# Editing a minibinder against a Hyphomicrobiales HD domain-containing protein

Target sequence: MLHRAAKIAEQAHSGQKDKTGRPYIEHLRRVADAVETLDEKTVAYLHDVVEKGEGWSLERLEQAGFSSSVVAAVDALTKRMDESEQGFICRAASNALARSVKEADLKDNLWQAHQAGLSPARYETGLVVLHGLNASA

Starting binder: MSKEKKKILKKFMELILKILDGDEKAEEEYDKLYEKHPDLALFALFRASKLYKDVKENFDFSKFSDKEIRKILLDKFMKFLEEAR

This is the structural model for those sequences.
């Protein structure tokens, strides 16, 4: 399944670039390398495919054989129509797979911003809030 | 806490909440203010994370616009500052 997710991501994001001007698949590979489990790595490759990939849906991911837990995590990482940003952040944080991938994604975007000379503010604020949502205090 | 510090912290919280909503203009303002007051920026960021946690459990965000949610969170932050010694 991991190999299939990586192939889908390469095809779906073909020609797309990250903030550093590198192929978008390299961003996804860095995020996948920053998480631990096979399910986390699978979600990392797929996390933007519904939003940015042409012709992909949650239903199509199920038909491709991805587990319900992987598909639910991708869903939690895909902002819904008319959803507030605060509601989206909370929903993503409430799914363990999605939360781990979101943290790695924000860290990679922070690195990209530094490399490109862009403001880190969005990624720093996102990480602080995400960590606060998970803290016991 | 001085009246001036509270004013600066209020501005930081406003900007942080807008940045979380995707407001790119707020990012520029945040960066400029951060250069002058990095300690207050970090304080405001820490408090923002706690506010989201506290409100997430007891507040239905689906019933409010992003602007309304920002106002509610900001009001809670200012109340916290007034009660702090």
């Amino acid at each position: 399944m991991l190999h299939r997710a990586a192939k889908i991501a390469e095809q779906a994001h073909s020609g797309q670039k990250d903030k550093t001007g590198r192929p978008y698949i390299e961003h996804l590979r860095r995020v996948a390398d920053a998480v631990e489990t096979l399910d986390e790595k699978t979600v990392a490759y797929l996390h933007d495919v519904v939003e940015k990939g042409e012709g992909w849906s949650l239903e199509r991911l199920e038909q491709a054989g991805f587990s319900s837990s992987v598909v639910a995590a991708v869903d939690a990482l895909t902002k819904r129509m008319d959803e507030s940003e605060q509601g989206f952040i909370c929903r993503a944080a409430s799914n363990a797979l999605a939360r781990s991938v979101k943290e790695a994604d924000l860290k990679d975007n922070l690195w990209q911003a530094h490399q490109a000379g862009l403001s880190p503010a969005r990624y720093e604020t996102g990480l602080v809030v995400l960590h606060g949502l998970n803290a016991s205090a | 806490m001085s009246k001036e510090k509270k004013k600066i912290l209020k501005k930081f919280m406003e900007l942080i909440l807008k940045i979380l909503d995707g407001d790119e203009k707020a990012e520029e303002e945040y960066d400029k203010l951060y250069e002058k007051h990095p300690d207050l920026a970090l304080f405001a960021l820490f408090r923002a994370s706690k506010l989201y946690k506290d409100v997430k459990e007891n507040f239905d965000f689906s019933k409010f616009s992003d602007k309304e949610i920002r106002k509610i969170l900001l009001d809670k932050f200012m109340k916290f500052l007034e009660e702090a010694r």

All structures here are modeled, so every binding effect is a prediction rather than a measurement.

## Around target Thr125 and Ser119

The first candidate combines binder edits Ile19Lys, Tyr52Trp and Lys56Tyr, and is predicted to be a weaker hit than the parent sequence, here the starting binder. In the parent, Ile19 rests against target Ala121, Arg122 and Thr125, Tyr52 hydrogen-bonds to target Gln86, and Lys56 lies along target Cys90 and Leu133. The candidate has no reliable pose. Added charge at 19 or bulk at 52 and 56 could be responsible.

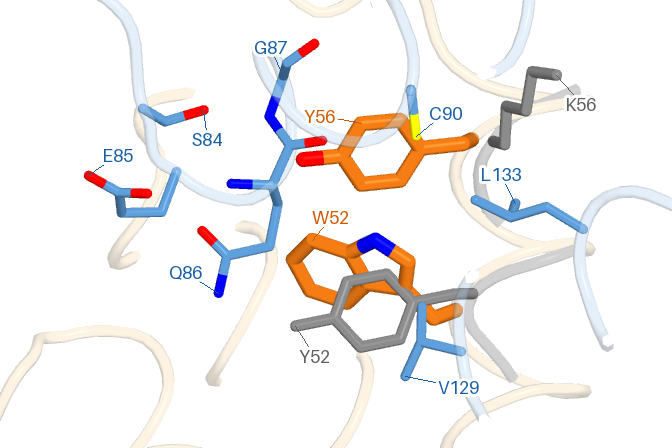
Tyr52Trp and Lys56Tyr laid onto the earlier pose near target Gln86, Cys90 and Leu133, with old side chains gray, new ones orange and target residues blue. In every panel, a dashed line is a polar contact in that particular model; only those that persist from model to model count as bonds in the text.

If Ile19Val is made alone, binding is likely to be better. Valine reaches the same target residues, Ala121, Arg122 and Thr125, with one less carbon. A smaller nonpolar side chain may fit this patch more comfortably. Val19 is carried forward.

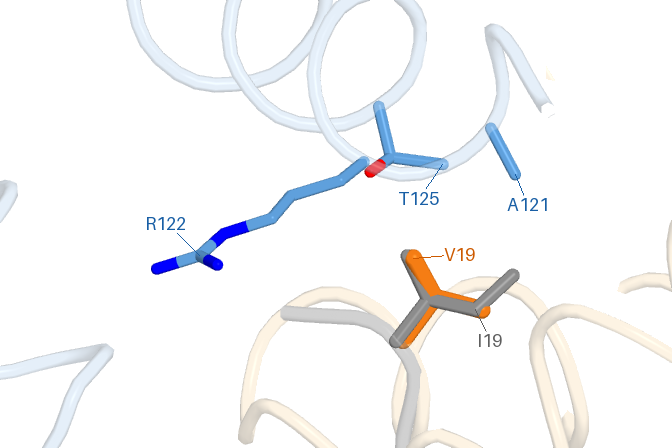
Ile19Val beside target Ala121, Arg122 and Thr125.

Asp31Gln, compared with the parent sequence, produces much looser predicted binding. Binder Asp31 hydrogen-bonds to target Ser119, in the loop just before a helix. Glutamine can also form hydrogen bonds but may not reproduce that geometry; no dependable pose emerges to check.

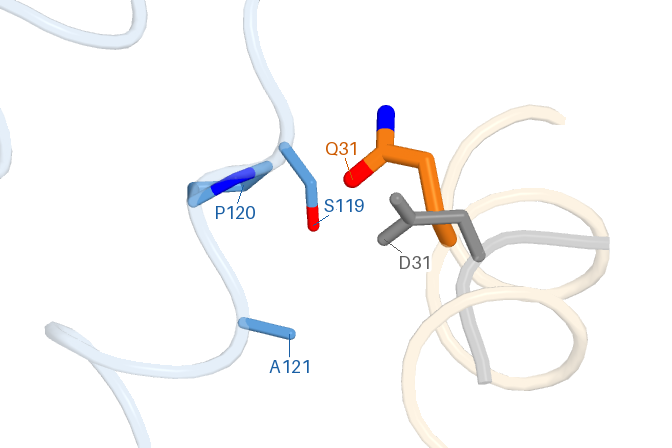
Asp31Gln near target Ser119, Pro120 and Ala121.

For the candidate with Ile16Ser and Asp31Thr, predicted affinity is far lower, and the placement is uncertain. Serine gives up the nonpolar bulk that binder Ile16 sets against target Thr125, while threonine replaces the aspartate bonded to target Ser119. Either edit could matter.

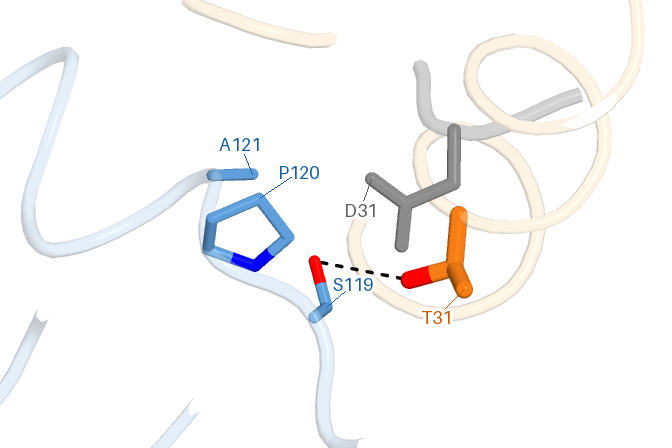
Asp31Thr near target Ser119, Pro120 and Ala121.

## Binder helix 3 and its neighboring helices

The binder with Ala48Tyr is predicted to be a much weaker hit. Ala48, on helix 3, only grazes target Val128. The candidate cannot be placed reliably, and a plausible reading is that there is no room here for an aromatic ring.

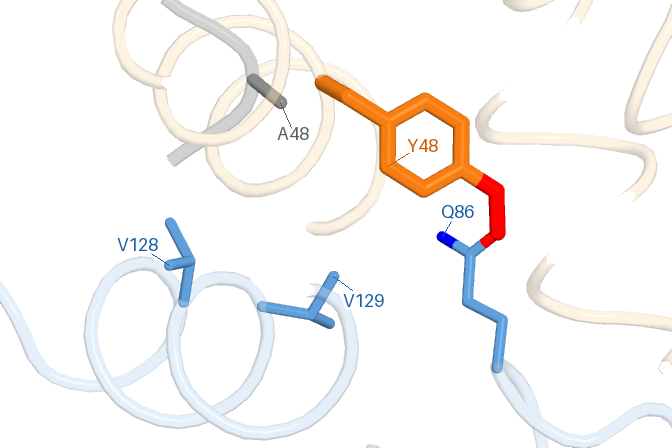
Ala48Tyr near target Gln86, Val128 and Val129.

If Lys53Arg and Asp54Trp are made together, binding is likely to be better. Binder position 53 keeps its positive charge and shifts from target Ala135 to Ser136, near the chain's end. Position 54 has no lasting target contact before or after. This small rearrangement does not reveal which edit helps, and both join the parent sequence.

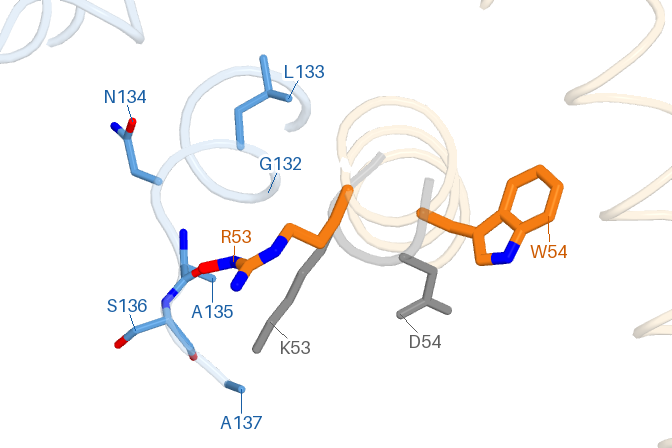
Lys53Arg and Asp54Trp beside target Ala135, Ser136 and Ala137.

Asp31Lys produces roughly equivalent predicted binding. The side-chain hydrogen bond to target Ser119 gives way to one with the backbone of target Gly117, and the lysine lies along target Leu118, Ser119 and Pro120. Binder Tyr30 gains a bond to target Glu124, while binder Asp21 loses its bond to target Gln86. These trades may cancel, so negative charge at 31 does not appear essential. The parent keeps Asp31.

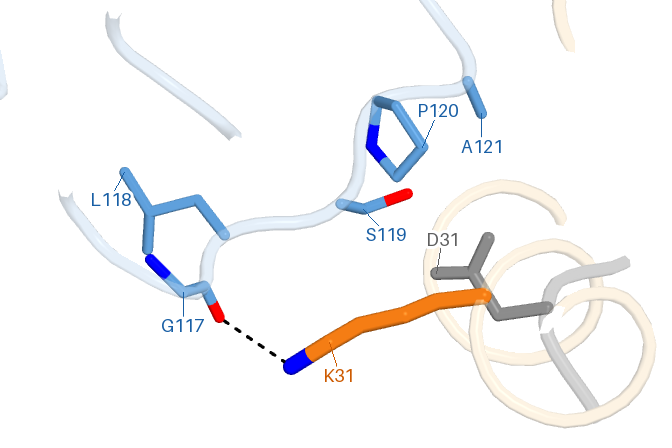
Asp31Lys beside target Gly117, Leu118, Ser119 and Pro120.

With Leu20Ile and Tyr52Asp, predicted affinity is far lower. In the parent, binder Leu20 covers target Thr125 and Val129, and Tyr52 touches Val129 while bonding to target Gln86. Aspartate puts a short, charged group where a ring was, and isoleucine branches closer to the backbone than leucine. With no trustworthy pose, neither edit can be singled out.

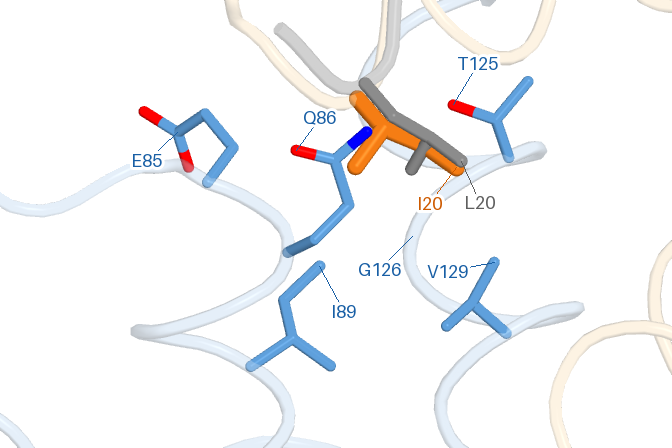
Leu20Ile laid onto the earlier pose near target Gln86, Thr125 and Val129.

The candidate with Leu45His is predicted to be a stronger hit. Leucine touches target Thr125 and Val128, whereas histidine touches only Val128. Binder Tyr30 now meets Thr125, and binder Leu20 reaches target Gln86. Histidine may let the neighboring helices settle differently, although the Asp21 bond to Gln86 disappears and binder Asp31 approaches the like-charged target Glu124. His45 is carried forward.

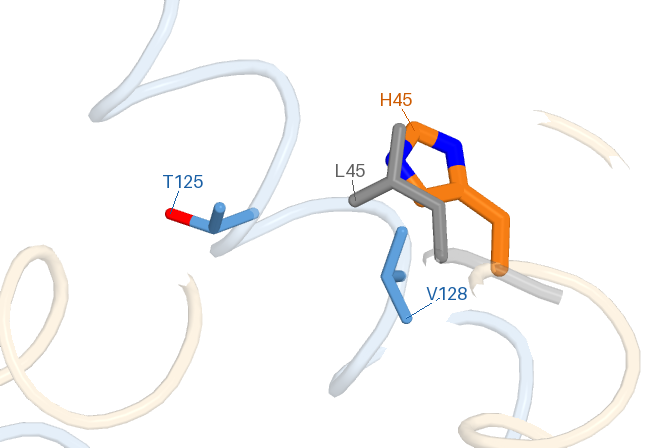
Leu45His beside target Thr125 and Val128.

If His45Leu and Glu83Asp are made, binding is likely to be poorer. Leucine regains target Thr125 and the binder's Asp21 bond returns, but binder Leu20 leaves target Gln86. Binder position 83 stays off the target. The result agrees with a preference for histidine at 45, though Glu83Asp may contribute.

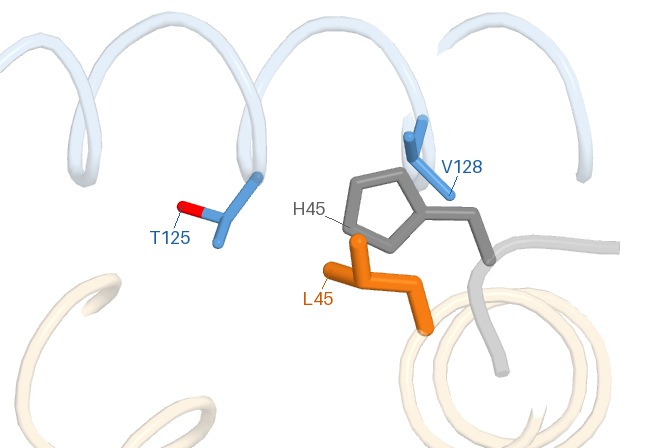
His45Leu beside target Thr125 and Val128.

## Around target Gln86 and the edges of the interface

Leu17Glu, Tyr52Arg and Phe61Val together produce much looser predicted binding, with no credible pose. In the parent, Leu17 just brushes target Gln86, Tyr52 spans target Gln86, Val129, Gly132 and Leu133, and loop residue Phe61 covers target Gln86, Gly87 and Cys90. Removing both rings probably strips much of the cover from this surface, but the edits are not separated.

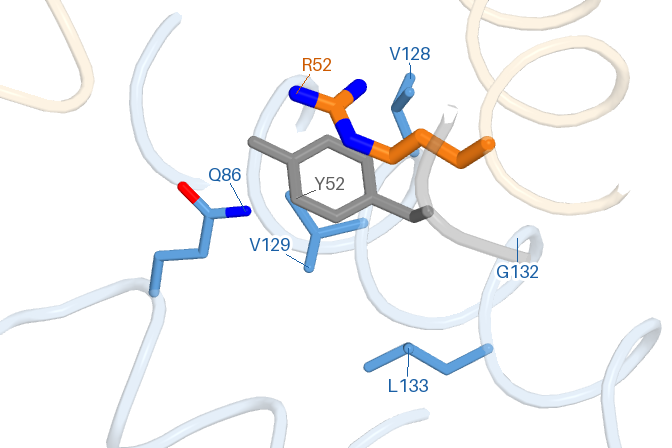
Tyr52Arg near target Gln86, Val129, Gly132 and Leu133.

For Ala48Gly with Ser65Glu, predicted affinity is similar. Glycine grazes target Val128 as alanine does, and binder loop position 65 makes no lasting target contact. Binder Tyr30 gains a bond to target Glu124, while binder Leu20 and Phe61 withdraw from target Gln86. Neither edit is kept.

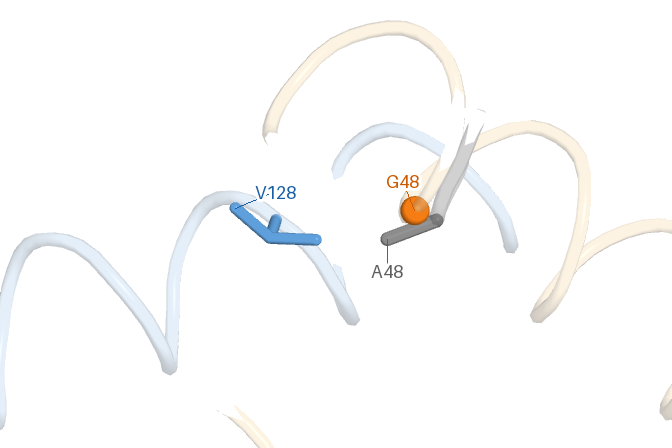
Ala48Gly beside target Val128.

The binder with Ser65Glu alone is predicted to be a much weaker hit, and its pose is unreliable. Ser65 has no steady target partner, and the same edit is tolerated alongside Ala48Gly, so the contacts do not explain this result.

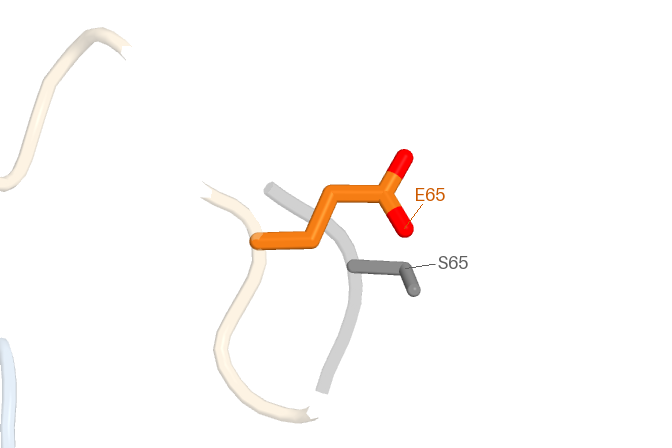
Ser65Glu, with no target residue close enough to draw.

If Phe46Glu, Ser65Glu and Arg70His are made together, binding is likely to be better. Binder positions 46 and 65 remain off the target. On helix 4, His70 hydrogen-bonds to target Gln86, where arginine had no steady contact. Binder Asp66 gains bonds to target Ser84 and Gln86, and binder Tyr30 to target Glu124, though Val19 leaves target Arg122. The polar network around Gln86 is a plausible cause, but no candidate isolates His70. All three edits enter the parent sequence.

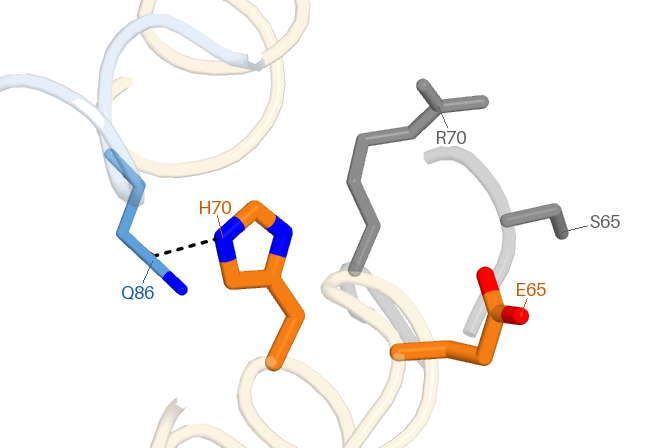
Arg70His and Ser65Glu, with target Gln86.

Leu17Phe, His37Tyr and Phe80Lys produce about equivalent predicted binding. None of these binder positions holds a target contact before or after. Binder Asp31 moves away from target Glu124 without evident benefit, and the parent sequence stands.

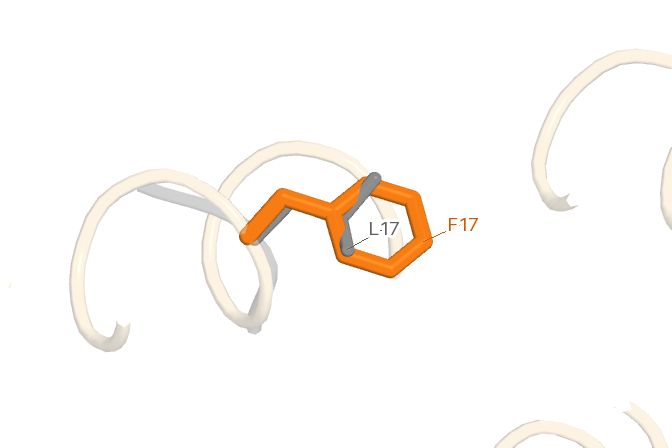
Leu17Phe, with no target residue close enough to draw.

With Arg53Ile, predicted affinity is lower. Arginine touches target Ala135, while isoleucine touches target Gly132, Ala135 and Ala137. However, binder Asp66 loses its bonds to target Ser84 and Gln86, and binder Tyr30 loses its bond to target Glu124. Broader local contact apparently fails to compensate for those distant losses, and Arg53 stays.

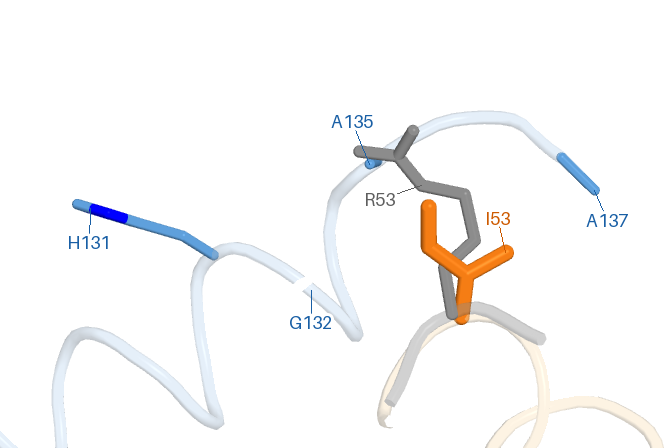
Arg53Ile beside target Gly132, Ala135 and Ala137.

## What this target wants

The best design carries Ile19Val, Leu45His, Phe46Glu, Lys53Arg, Asp54Trp, Ser65Glu and Arg70His. It has a confidently modeled interface and is predicted to bind far better than the starting binder.

Final binder: MSKEKKKILKKFMELILKVLDGDEKAEEEYDKLYEKHPDLALFAHERASKLYRWVKENFDFSKFEDKEIHKILLDKFMKFLEEAR

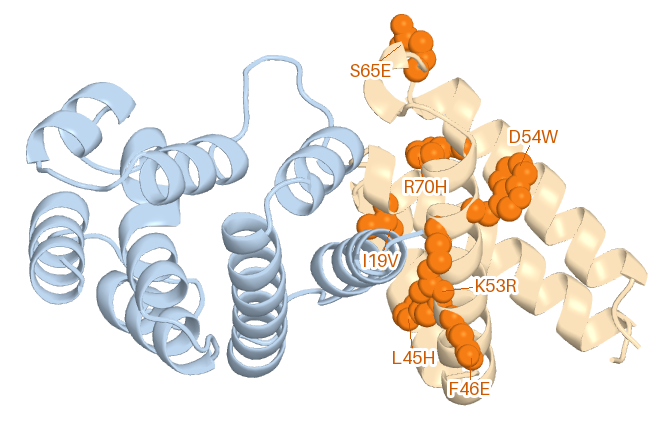
The final complex, with the target pale blue, the binder pale orange and side chains that differ from the start as orange spheres.

The predictions favor nonpolar cover over the target helix bearing Ala121, Thr125, Val128 and Val129. Binder Ile16, Val19 and Leu20 supply it, with valine preferred to isoleucine at 19. Beside target Val128, the models prefer histidine to leucine at binder position 45 and a small residue at 48.

Around target Gln86, the favored design pairs the rings of binder Tyr52 and Phe61 with hydrogen bonds from Tyr52, Asp66 and His70. At the other end, binder Glu27 forms a salt bridge with target Arg122, Tyr30 bonds to target Glu124, and Asp31 bonds to target Ser119; lysine is also tolerated at 31. Near the target's tail, binder Lys56 bonds to the Leu133 backbone, and arginine is preferred to isoleucine at 53.

The predictions argue against tyrosine at binder position 48, glutamine at 31 and Ser65Glu on its own. Every candidate replacing Tyr52 also fares worse in the models, although each carries other edits as well.